The starting design is an 82-residue minibinder that rests its second and third helices against its target, a protein-tyrosine-phosphatase from Actinomycetes.

Target sequence: MHVEIVCTGNICRSPMGEVVLRAKLAEAGIDGVEVTSSGTGGWHVGDPMDPRAAAALRRRGYDGSAHRAREFESAADLVLAMDSGHLTELRRRGTVAQLFAADDVPDPYYGEDDGFDEVLAQIEKAADHWVGRLSH

Starting binder sequence: QPRTDFKNLREARRAAREMMRRARRAIERARGMGLPAIAVRDYRKLSAAFFRATSVDEFREIFLGFYKLYAYILKRHGLPPD

Computed backbone of the complex, before any changes:
């Protein structure tokens, strides 16, 4: 089972989602699920995670230091969009996708630093739901 | 929210180029007002992506990237749209 989480730049929301979901699947003892992330835009390809996203992850005991941004390619079994804009774009490209969370995960990139902690809390809640759904 | 339902490559590229010009002018208008380094860095990355792009999907994402950058600069510095 391959799950891919998608945002625009793949340096904030989607790599945070990848790290959190992978960690929670491991904590739950769920095997056989590969988690990746990518972006609909290509201008951050090869970049590490945004330092603010990485710091928010570290404050909650996660490690995002291995992440390098990738551009989206339709190869995963389950594609999860961070917001409705990403979902519309993926569907326009012919990809079957659904939202990662019940509501849009807001873009923290041009906002205040505490927006990254708020986004991480939303990601953790959504990831808990996915662990339950992927436990088969 | 800007329109992104481009019909073809020519239309998408033109929209992205116009938005690139607006983002550049926003940077110029904010010069000396404490413009964050992230704004210049993001402009450079988006500009490089614009000159490499070959598809409607790429130009749509680049257009939206420049739009968000433009809006960020205007809001941060209290500048009206041009």
């Amino acid at each position: 089972m391959h799950v891919e989480i998608v945002c625009t730049g793949n340096i904030c929301r989607s790599p945070m989602g990848e790290v959190v979901l992978r960690a929670k699947l491991a904590e739950a003892g769920i095997d056989g699920v590969e988690v990746t992330s990518s972006g609909t835009g290509g201008w951050h390809v090869g970049d590490p995670m945004d330092p603010r996203a990485a710091a928010a992850l570290r404050r909650r005991g996660y490690d995002g230091s291995a992440h390098r941004a990738r551009e989206f390619e339709s190869a995963a079994d389950l594609v999860l969009a961070m917001d409705s804009g990403h979902l519309t774009e993926l569907r326009r490209r012919g990809t079957v996708a659904q939202l990662f969370a019940a509501d849009d995960v807001p873009d923290p990139y041009y906002g205040e630093d505490d927006g990254f902690d708020e986004v991480l809390a939303q990601i953790e809640k959504a990831a808990d739901h996915w662990v339950g759904r992927l436990s088969h | 929210q800007p329109r992104t339902d481009f019909k073809n490559l020519r239309e998408a590229r033109r929209a992205a180029r116009e938005m690139m010009r607006r983002a550049r002018r926003a940077i110029e208008r904010a010069r000396g007002m404490g413009l964050p380094a992230i704004a210049v860095r993001d402009y450079r990355k988006l500009s490089a992506a614009f000159f490499r792009a070959t598809s409607v999907d790429e130009f749509r994402e680049i257009f939206l990237g420049f739009y968000k950058l433009y809006a960020y600069i205007l809001k941060r510095h209290g500048l009206p749209p041009d």

Every structure and outcome here is a computed prediction, with no measurement behind it.

On binder helix 2, Ile38, Arg41 and Asp42 meet target Tyr109, while Lys45 and Leu46 lie against target Trp43. On helix 3, Ile62 also touches that tryptophan, Leu69 and Tyr72 meet target Tyr110, and Asp57, Arg60 and Glu61 face a charged helical patch made of target Glu89, Arg92 and Arg93. Each mutant edits the binder and is compared with the best design so far, initially this one.

## Mutant 1

If aspartate 57 to asparagine, glutamate 61 to asparagine and glycine 65 to isoleucine went into the binder, would the complex be more or less stable?

Prediction: Much less stable. Both acids lose their salt bridges to target Arg93, and Asn61 holds only a hydrogen bond to the backbone of target Thr40. Ile65 gains packing against target Thr8 and Trp43, but binder Ile62 loses that tryptophan. A new salt bridge from binder Lys68 to target Asp107 apparently cannot compensate.

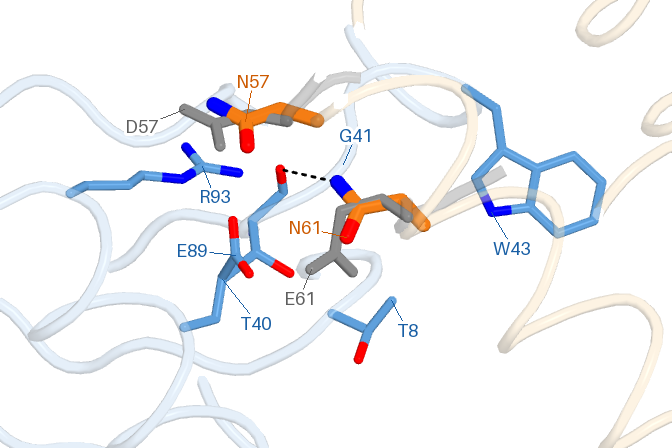
Glutamate 61 and aspartate 57 to asparagine, with old side chains gray, new ones orange, and target residues including Thr40, Trp43 and Arg93 blue. Throughout, dashed lines are the polar contacts of just the one model drawn; the discussion ignores those that don't recur across predictions.

## Mutant 2

What is the impact of aspartate 42 to arginine, leucine 46 to valine and glutamate 61 to threonine on binding strength?

Prediction: Binding strength decreases sharply. Asp42 normally hydrogen-bonds to target Tyr109 and Tyr110, while Leu46 and Glu61 touch target Trp43. The mutant cannot be placed reliably, so damage at these aromatic sites is only an inference.

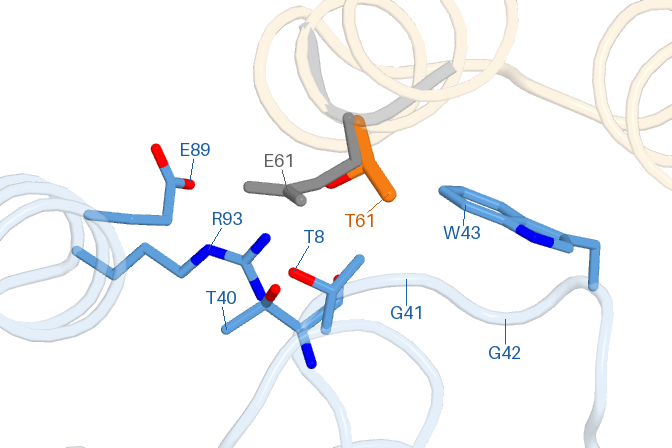
Glutamate 61 to threonine, overlaid on the earlier pose near target Thr40, Trp43 and Glu89.

## Mutant 3

Would aspartate 57 to valine, lysine 68 to proline and leucine 69 to isoleucine be a step backward?

Prediction: Yes, binding worsens greatly, and no dependable complex emerges. Valine cannot keep the salt bridge from Asp57 to target Arg93. Proline may also distort helix 3 just where Leu69 meets target Tyr110.

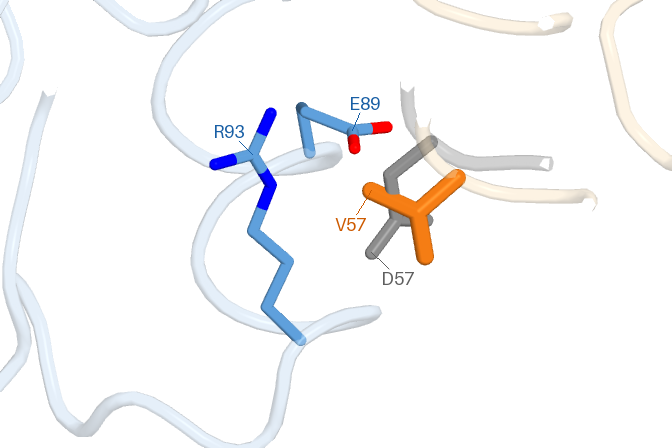
Aspartate 57 to valine beside target Glu89 and Arg93.

## Mutant 4

Should I expect leucine 46 to phenylalanine and tyrosine 72 to asparagine to boost binding?

Prediction: No, expect a steep decline. The new contacts are uncertain. Phenylalanine may crowd target Trp43 where leucine fits, and the small, polar asparagine probably cannot replace a ring resting against target Tyr110.

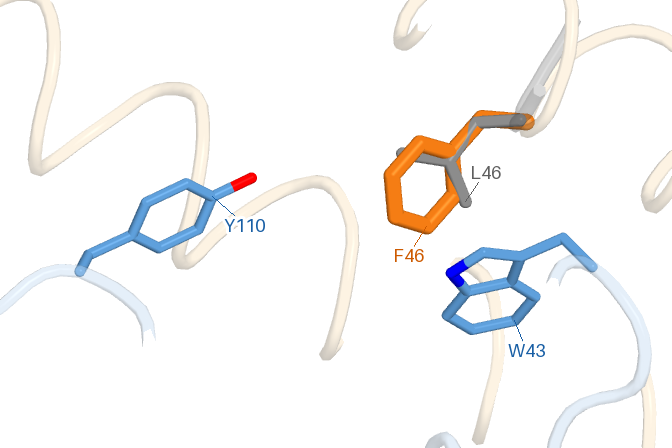
Leucine 46 to phenylalanine, overlaid on the earlier pose near target Trp43 and Tyr110.

## Mutant 5

In which direction do leucine 46 to phenylalanine, arginine 60 to phenylalanine and isoleucine 62 to lysine push binding?

Prediction: Far downward, leaving the binder's placement unresolved. Removing Arg60 forfeits a salt bridge to target Glu89. The other edits alter two hydrophobic partners of target Trp43, and a charge at position 62 may be costly to bury.

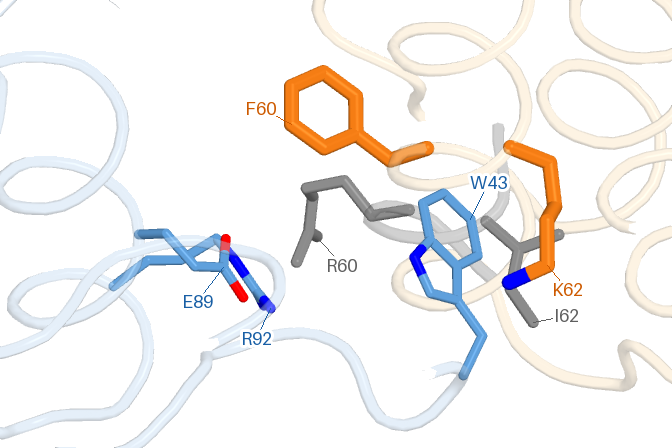
Arginine 60 to phenylalanine and isoleucine 62 to lysine, with target Trp43, Glu89 and Arg92.

## Mutant 6

With aspartate 42 to alanine, arginine 60 to glutamine and glutamate 61 to phenylalanine, would the complex be more or less stable?

Prediction: Far less stable, with no trustworthy arrangement to inspect. Alanine cannot make the hydrogen bonds from Asp42 to target Tyr109 and Tyr110. Neutral residues at 60 and 61 also give up salt bridges to target Glu89 and Arg93. Any of these losses could contribute.

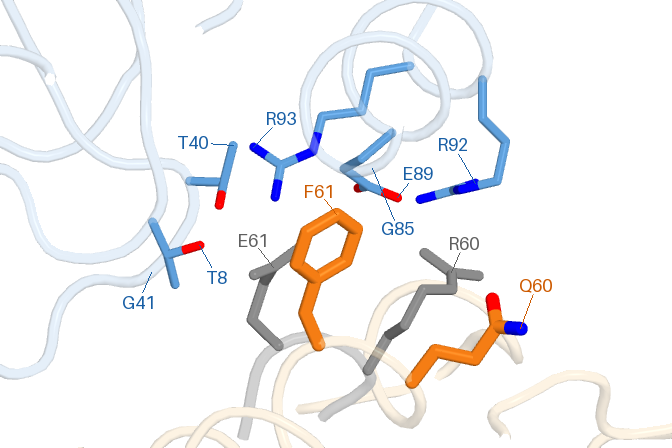
Glutamate 61 to phenylalanine and arginine 60 to glutamine near target Thr40, Glu89, Arg92 and Arg93.

## Mutant 7

How do aspartate 57 to proline, glutamate 61 to methionine and lysine 68 to arginine affect binding strength?

Prediction: Binding strength increases, and all three helix 3 edits carry forward into the best design so far. Met61 gives up glutamate's hydrogen bond and salt bridge but still nestles against target Thr40, Gly41, Trp43 and Glu89, now without putting a negative charge beside Glu89. Where Lys68 only grazes the target, Arg68 forms a salt bridge with target Asp107 and leans on Tyr110, though it nears the target's positive Arg13.

Pro57 loses aspartate's bridge to target Arg93 along with its like-charge approach to Glu89, and binder Thr4 gains a hydrogen bond to target Arg92. Less repulsion and a new anchor plausibly explain the gain, but no edit can be credited alone.

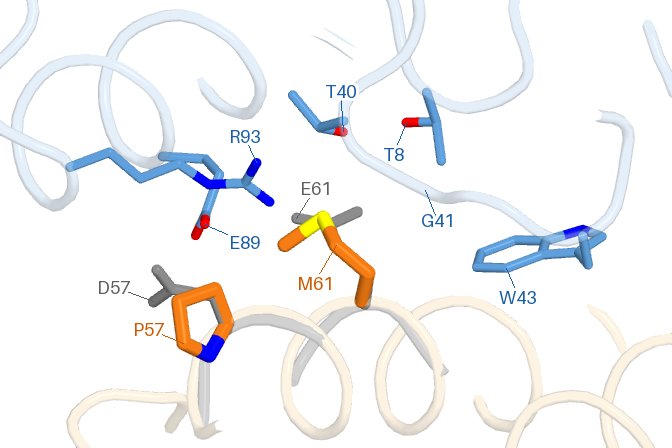
Glutamate 61 to methionine and aspartate 57 to proline, with target Thr40, Trp43, Glu89 and Arg93.

## Mutant 8

Would lysine 45 to aspartate and leucine 46 to phenylalanine set this binder back?

Prediction: Yes, binding worsens severely. Lys45 lies along target Trp43, hydrogen-bonds to His44 and pairs with Asp47. The mutant finds no convincing fit, perhaps because aspartate repels target Asp47 while phenylalanine disturbs the packing around Trp43.

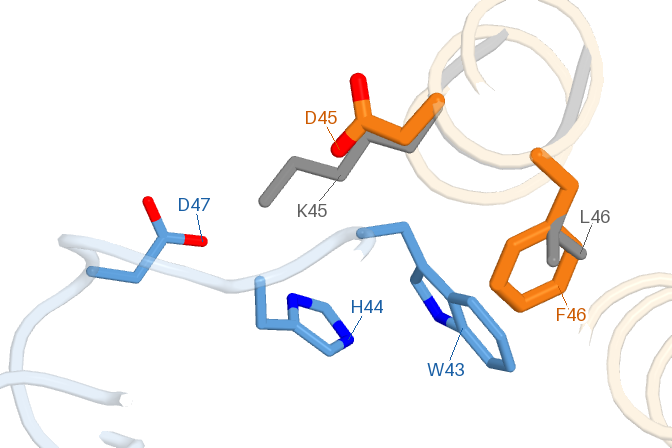
Lysine 45 to aspartate and leucine 46 to phenylalanine, overlaid on the earlier pose by target Trp43, His44 and Asp47.

## Mutant 9

Is a boost likely from leucine 46 to lysine, proline 57 to serine and arginine 60 to glutamate?

Prediction: No, expect a large decline. The geometry is uncertain, but Glu60 would turn an attraction to target Glu89 into repulsion, and Lys46 would bring charge to a hydrophobic contact with target Trp43. Pro57 has little direct contact to lose.

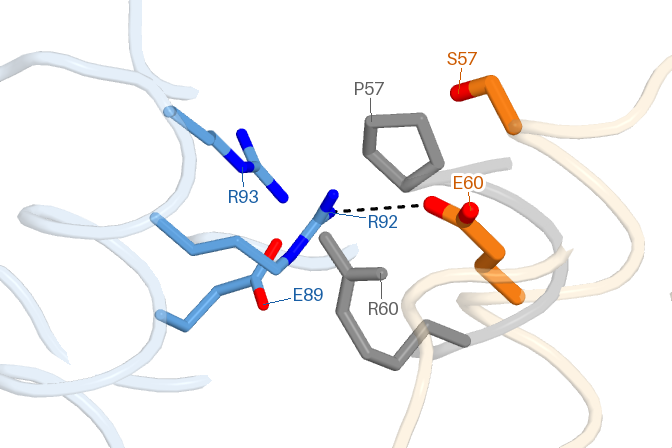
Arginine 60 to glutamate and proline 57 to serine beside target Glu89, Arg92 and Arg93.

## Mutant 10

Which way do threonine 4 to histidine and tyrosine 67 to histidine push binding?

Prediction: Upward, and both edits join the best design so far. His4, in a binder loop, hydrogen-bonds to target Arg92 just as threonine does. Position 67 on helix 3 has no lasting target contact before or after, and binder Lys45 loses its hydrogen bond to target His44. These contacts do not explain the improvement.

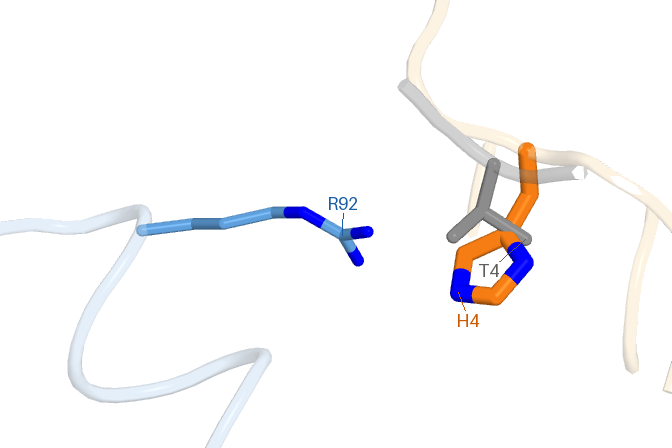
Threonine 4 to histidine beside target Arg92.

## Mutant 11

If aspartate 42 to valine, lysine 45 to asparagine and arginine 68 to isoleucine went in, would the complex gain or lose stability?

Prediction: It loses a great deal, and no clear binding mode remains. The likely costs are the hydrogen bonds from Asp42 to target Tyr109 and Tyr110, and the salt bridges from Lys45 and Arg68 to target Asp47 and Asp107.

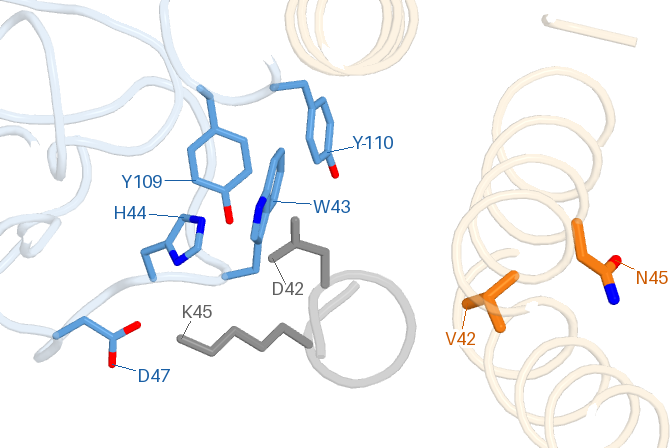
Lysine 45 to asparagine and aspartate 42 to valine, overlaid on the earlier pose near target Trp43, Asp47, Tyr109 and Tyr110.

## Mutant 12

What do histidine 4 to threonine and methionine 61 to glutamate do to binding strength?

Prediction: It decreases greatly. Position 4 keeps its hydrogen bond to target Arg92. Glu61 recovers a hydrogen bond to target Thr40 and a salt bridge to Arg93, and binder Leu69 regains packing with target Tyr110. Confining an acid beside target Glu89 may cost more than these contacts repay, although that edit is not tested alone.

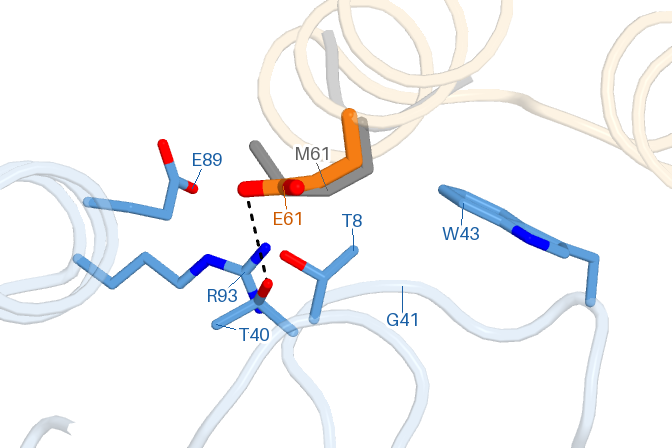
Methionine 61 to glutamate among target Thr40, Trp43, Glu89 and Arg93.

## Mutant 13

Would arginine 41 to lysine, leucine 46 to glutamate and arginine 60 to asparagine be a step backward?

Prediction: Yes, a long one, and the docking becomes unreliable. Lysine may miss the hydrogen bond Arg41 makes to target Tyr109, glutamate is probably a poor substitute for leucine against target Trp43, and asparagine cannot form a salt bridge with target Glu89.

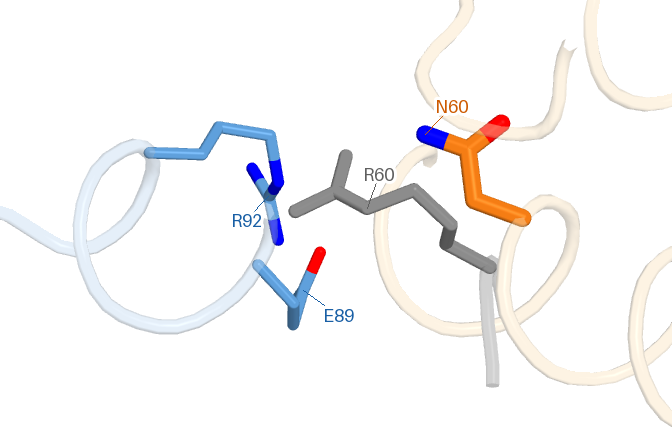
Arginine 60 to asparagine near target Glu89 and Arg92.

## Mutant 14

Should I expect histidine 4 to threonine and arginine 41 to aspartate to boost binding?

Prediction: No, expect a decline. Thr4 preserves the hydrogen bond to target Arg92, but the short Asp41 loses arginine's bond to target Tyr109 and finds no steady partner. That loss is a plausible cause, though position 4 may contribute.

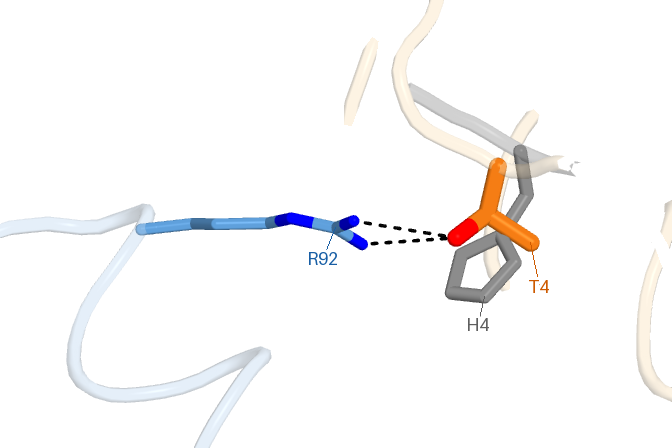
Histidine 4 to threonine beside target Arg92.

## Mutant 15

In which direction do serine 47 to aspartate, arginine 68 to glutamine and tyrosine 72 to phenylalanine move binding?

Prediction: Steeply downward, with the new interface left in doubt. Ser47 on helix 2 has no stable target contact, and Phe72 retains a ring that could meet target Tyr110. Losing the salt bridge from Arg68 to target Asp107 may matter, as may the added acid.

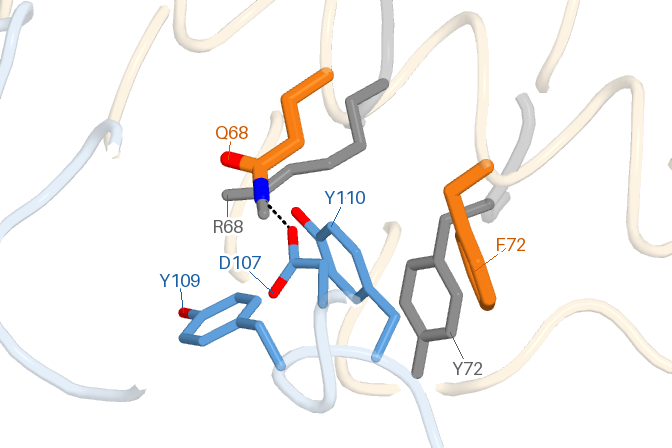
Arginine 68 to glutamine and tyrosine 72 to phenylalanine, with target Asp107, Tyr109 and Tyr110.

## Mutant 16

Would methionine 61 to tryptophan, isoleucine 62 to leucine and arginine 68 to leucine make the complex more or less stable?

Prediction: Much less stable, with no well-defined placement. Tryptophan may be too bulky for methionine's space by target Thr40 and Gly41. Leu62 changes the shape offered to target Trp43, and Leu68 cannot pair with target Asp107.

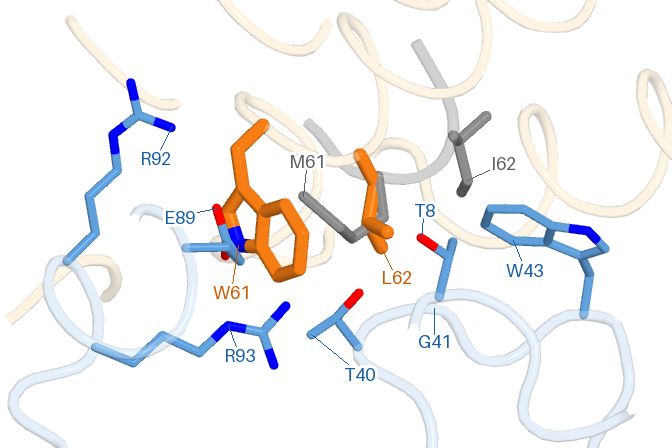
Methionine 61 to tryptophan and isoleucine 62 to leucine, overlaid on the earlier pose near target Thr40, Gly41 and Trp43.

## Mutant 17

What is the impact of lysine 45 to glutamate, proline 57 to glycine and leucine 69 to glutamine?

Prediction: Binding strength falls sharply, and the mutant's contacts cannot be established. Pro57 and Leu69 only brush the target, so suspicion falls on the charge reversal facing target Asp47. Effects on the binder's own fold remain possible.

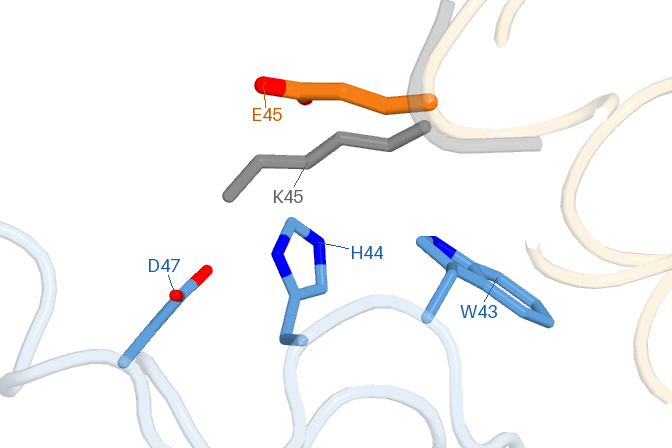
Lysine 45 to glutamate, overlaid on the earlier pose by target Trp43, His44 and Asp47.

## Mutant 18

Would histidine 4 to tyrosine, arginine 60 to tyrosine and arginine 68 to histidine be a setback?

Prediction: Yes, binding worsens. Tyr4 loses the hydrogen bond to target Arg92. Tyr60 and His68 still touch target Glu89 and Tyr110 respectively, but both arginine salt bridges disappear. Ring packing seems an insufficient replacement, even with binder Lys45 again bonding to target His44.

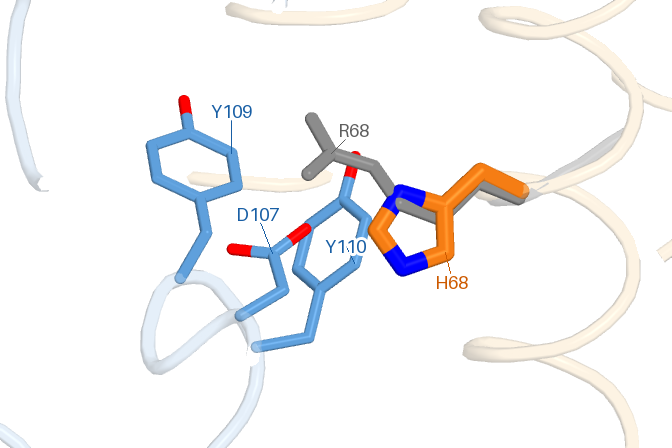
Arginine 68 to histidine near target Asp107, Tyr109 and Tyr110.

## Mutant 19

Should methionine 61 to glutamate, arginine 68 to glutamine and tyrosine 72 to phenylalanine boost binding?

Prediction: No, expect a decline. Glu61 regains its polar links to target Thr40 and Arg93 but puts like charge beside Glu89. Gln68 trades the salt bridge to target Asp107 for a hydrogen bond and loses packing with Tyr109. These changes seem to outweigh the renewed contacts of binder Lys45 with target His44 and binder Leu69 with target Tyr110. Phe72, like tyrosine, rests against that same target ring.

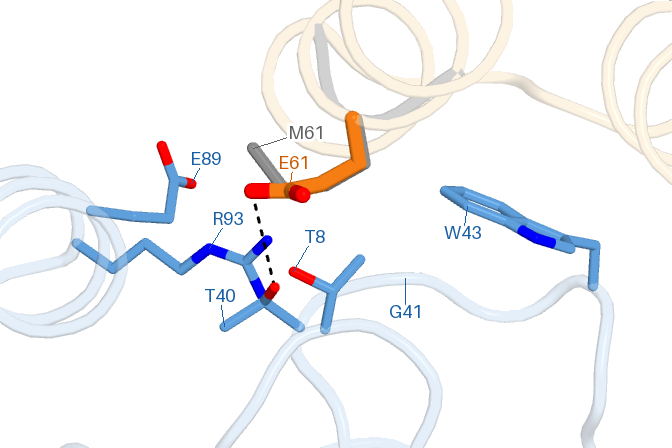
Methionine 61 to glutamate, with target Thr40, Trp43, Glu89 and Arg93.

## What the target favors

The best design overall is mutant 10, which is predicted to bind better than the start, through a confidently modelled interface. It carries threonine 4 to histidine, aspartate 57 to proline, glutamate 61 to methionine, tyrosine 67 to histidine and lysine 68 to arginine.

Final binder sequence: QPRHDFKNLREARRAAREMMRRARRAIERARGMGLPAIAVRDYRKLSAAFFRATSVPEFRMIFLGFHRLYAYILKRHGLPPD

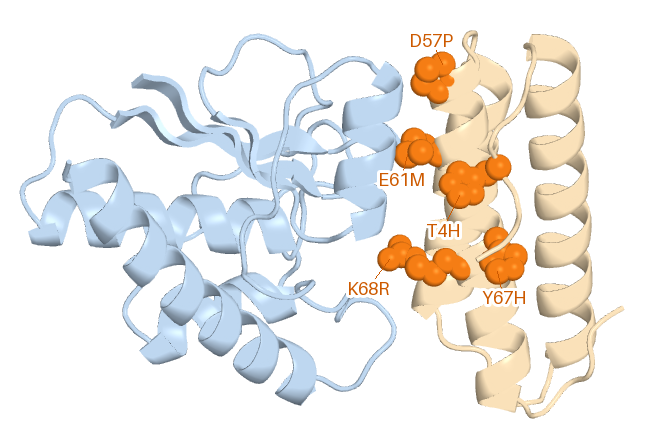
The final complex, with the target pale blue, the binder pale orange and side chains that differ from the start as orange spheres.

Because every mutant combines edits, preferences at single positions are inferences. The predictions favor covering the target's aromatic loop residues. Target Trp43 takes the aliphatic binder residues Leu46 and Ile62, along with a flexible, neutral Met61. Target Tyr109 and Tyr110 together take packing from binder Ile38, Arg68 and a ring at 72, plus hydrogen bonds from Arg41 and Asp42.

Around this packing, the predictions favor long, positive side chains at binder positions 45, 60 and 68, paired with target Asp47, Glu89 and Asp107, and a hydrogen-bonding residue at 4 for target Arg92. They disfavor designs that neutralize or reverse those positive charges, put charge at 46 or 62, place bulky rings at 46 or 61, or return an acid to position 61 beside target Glu89.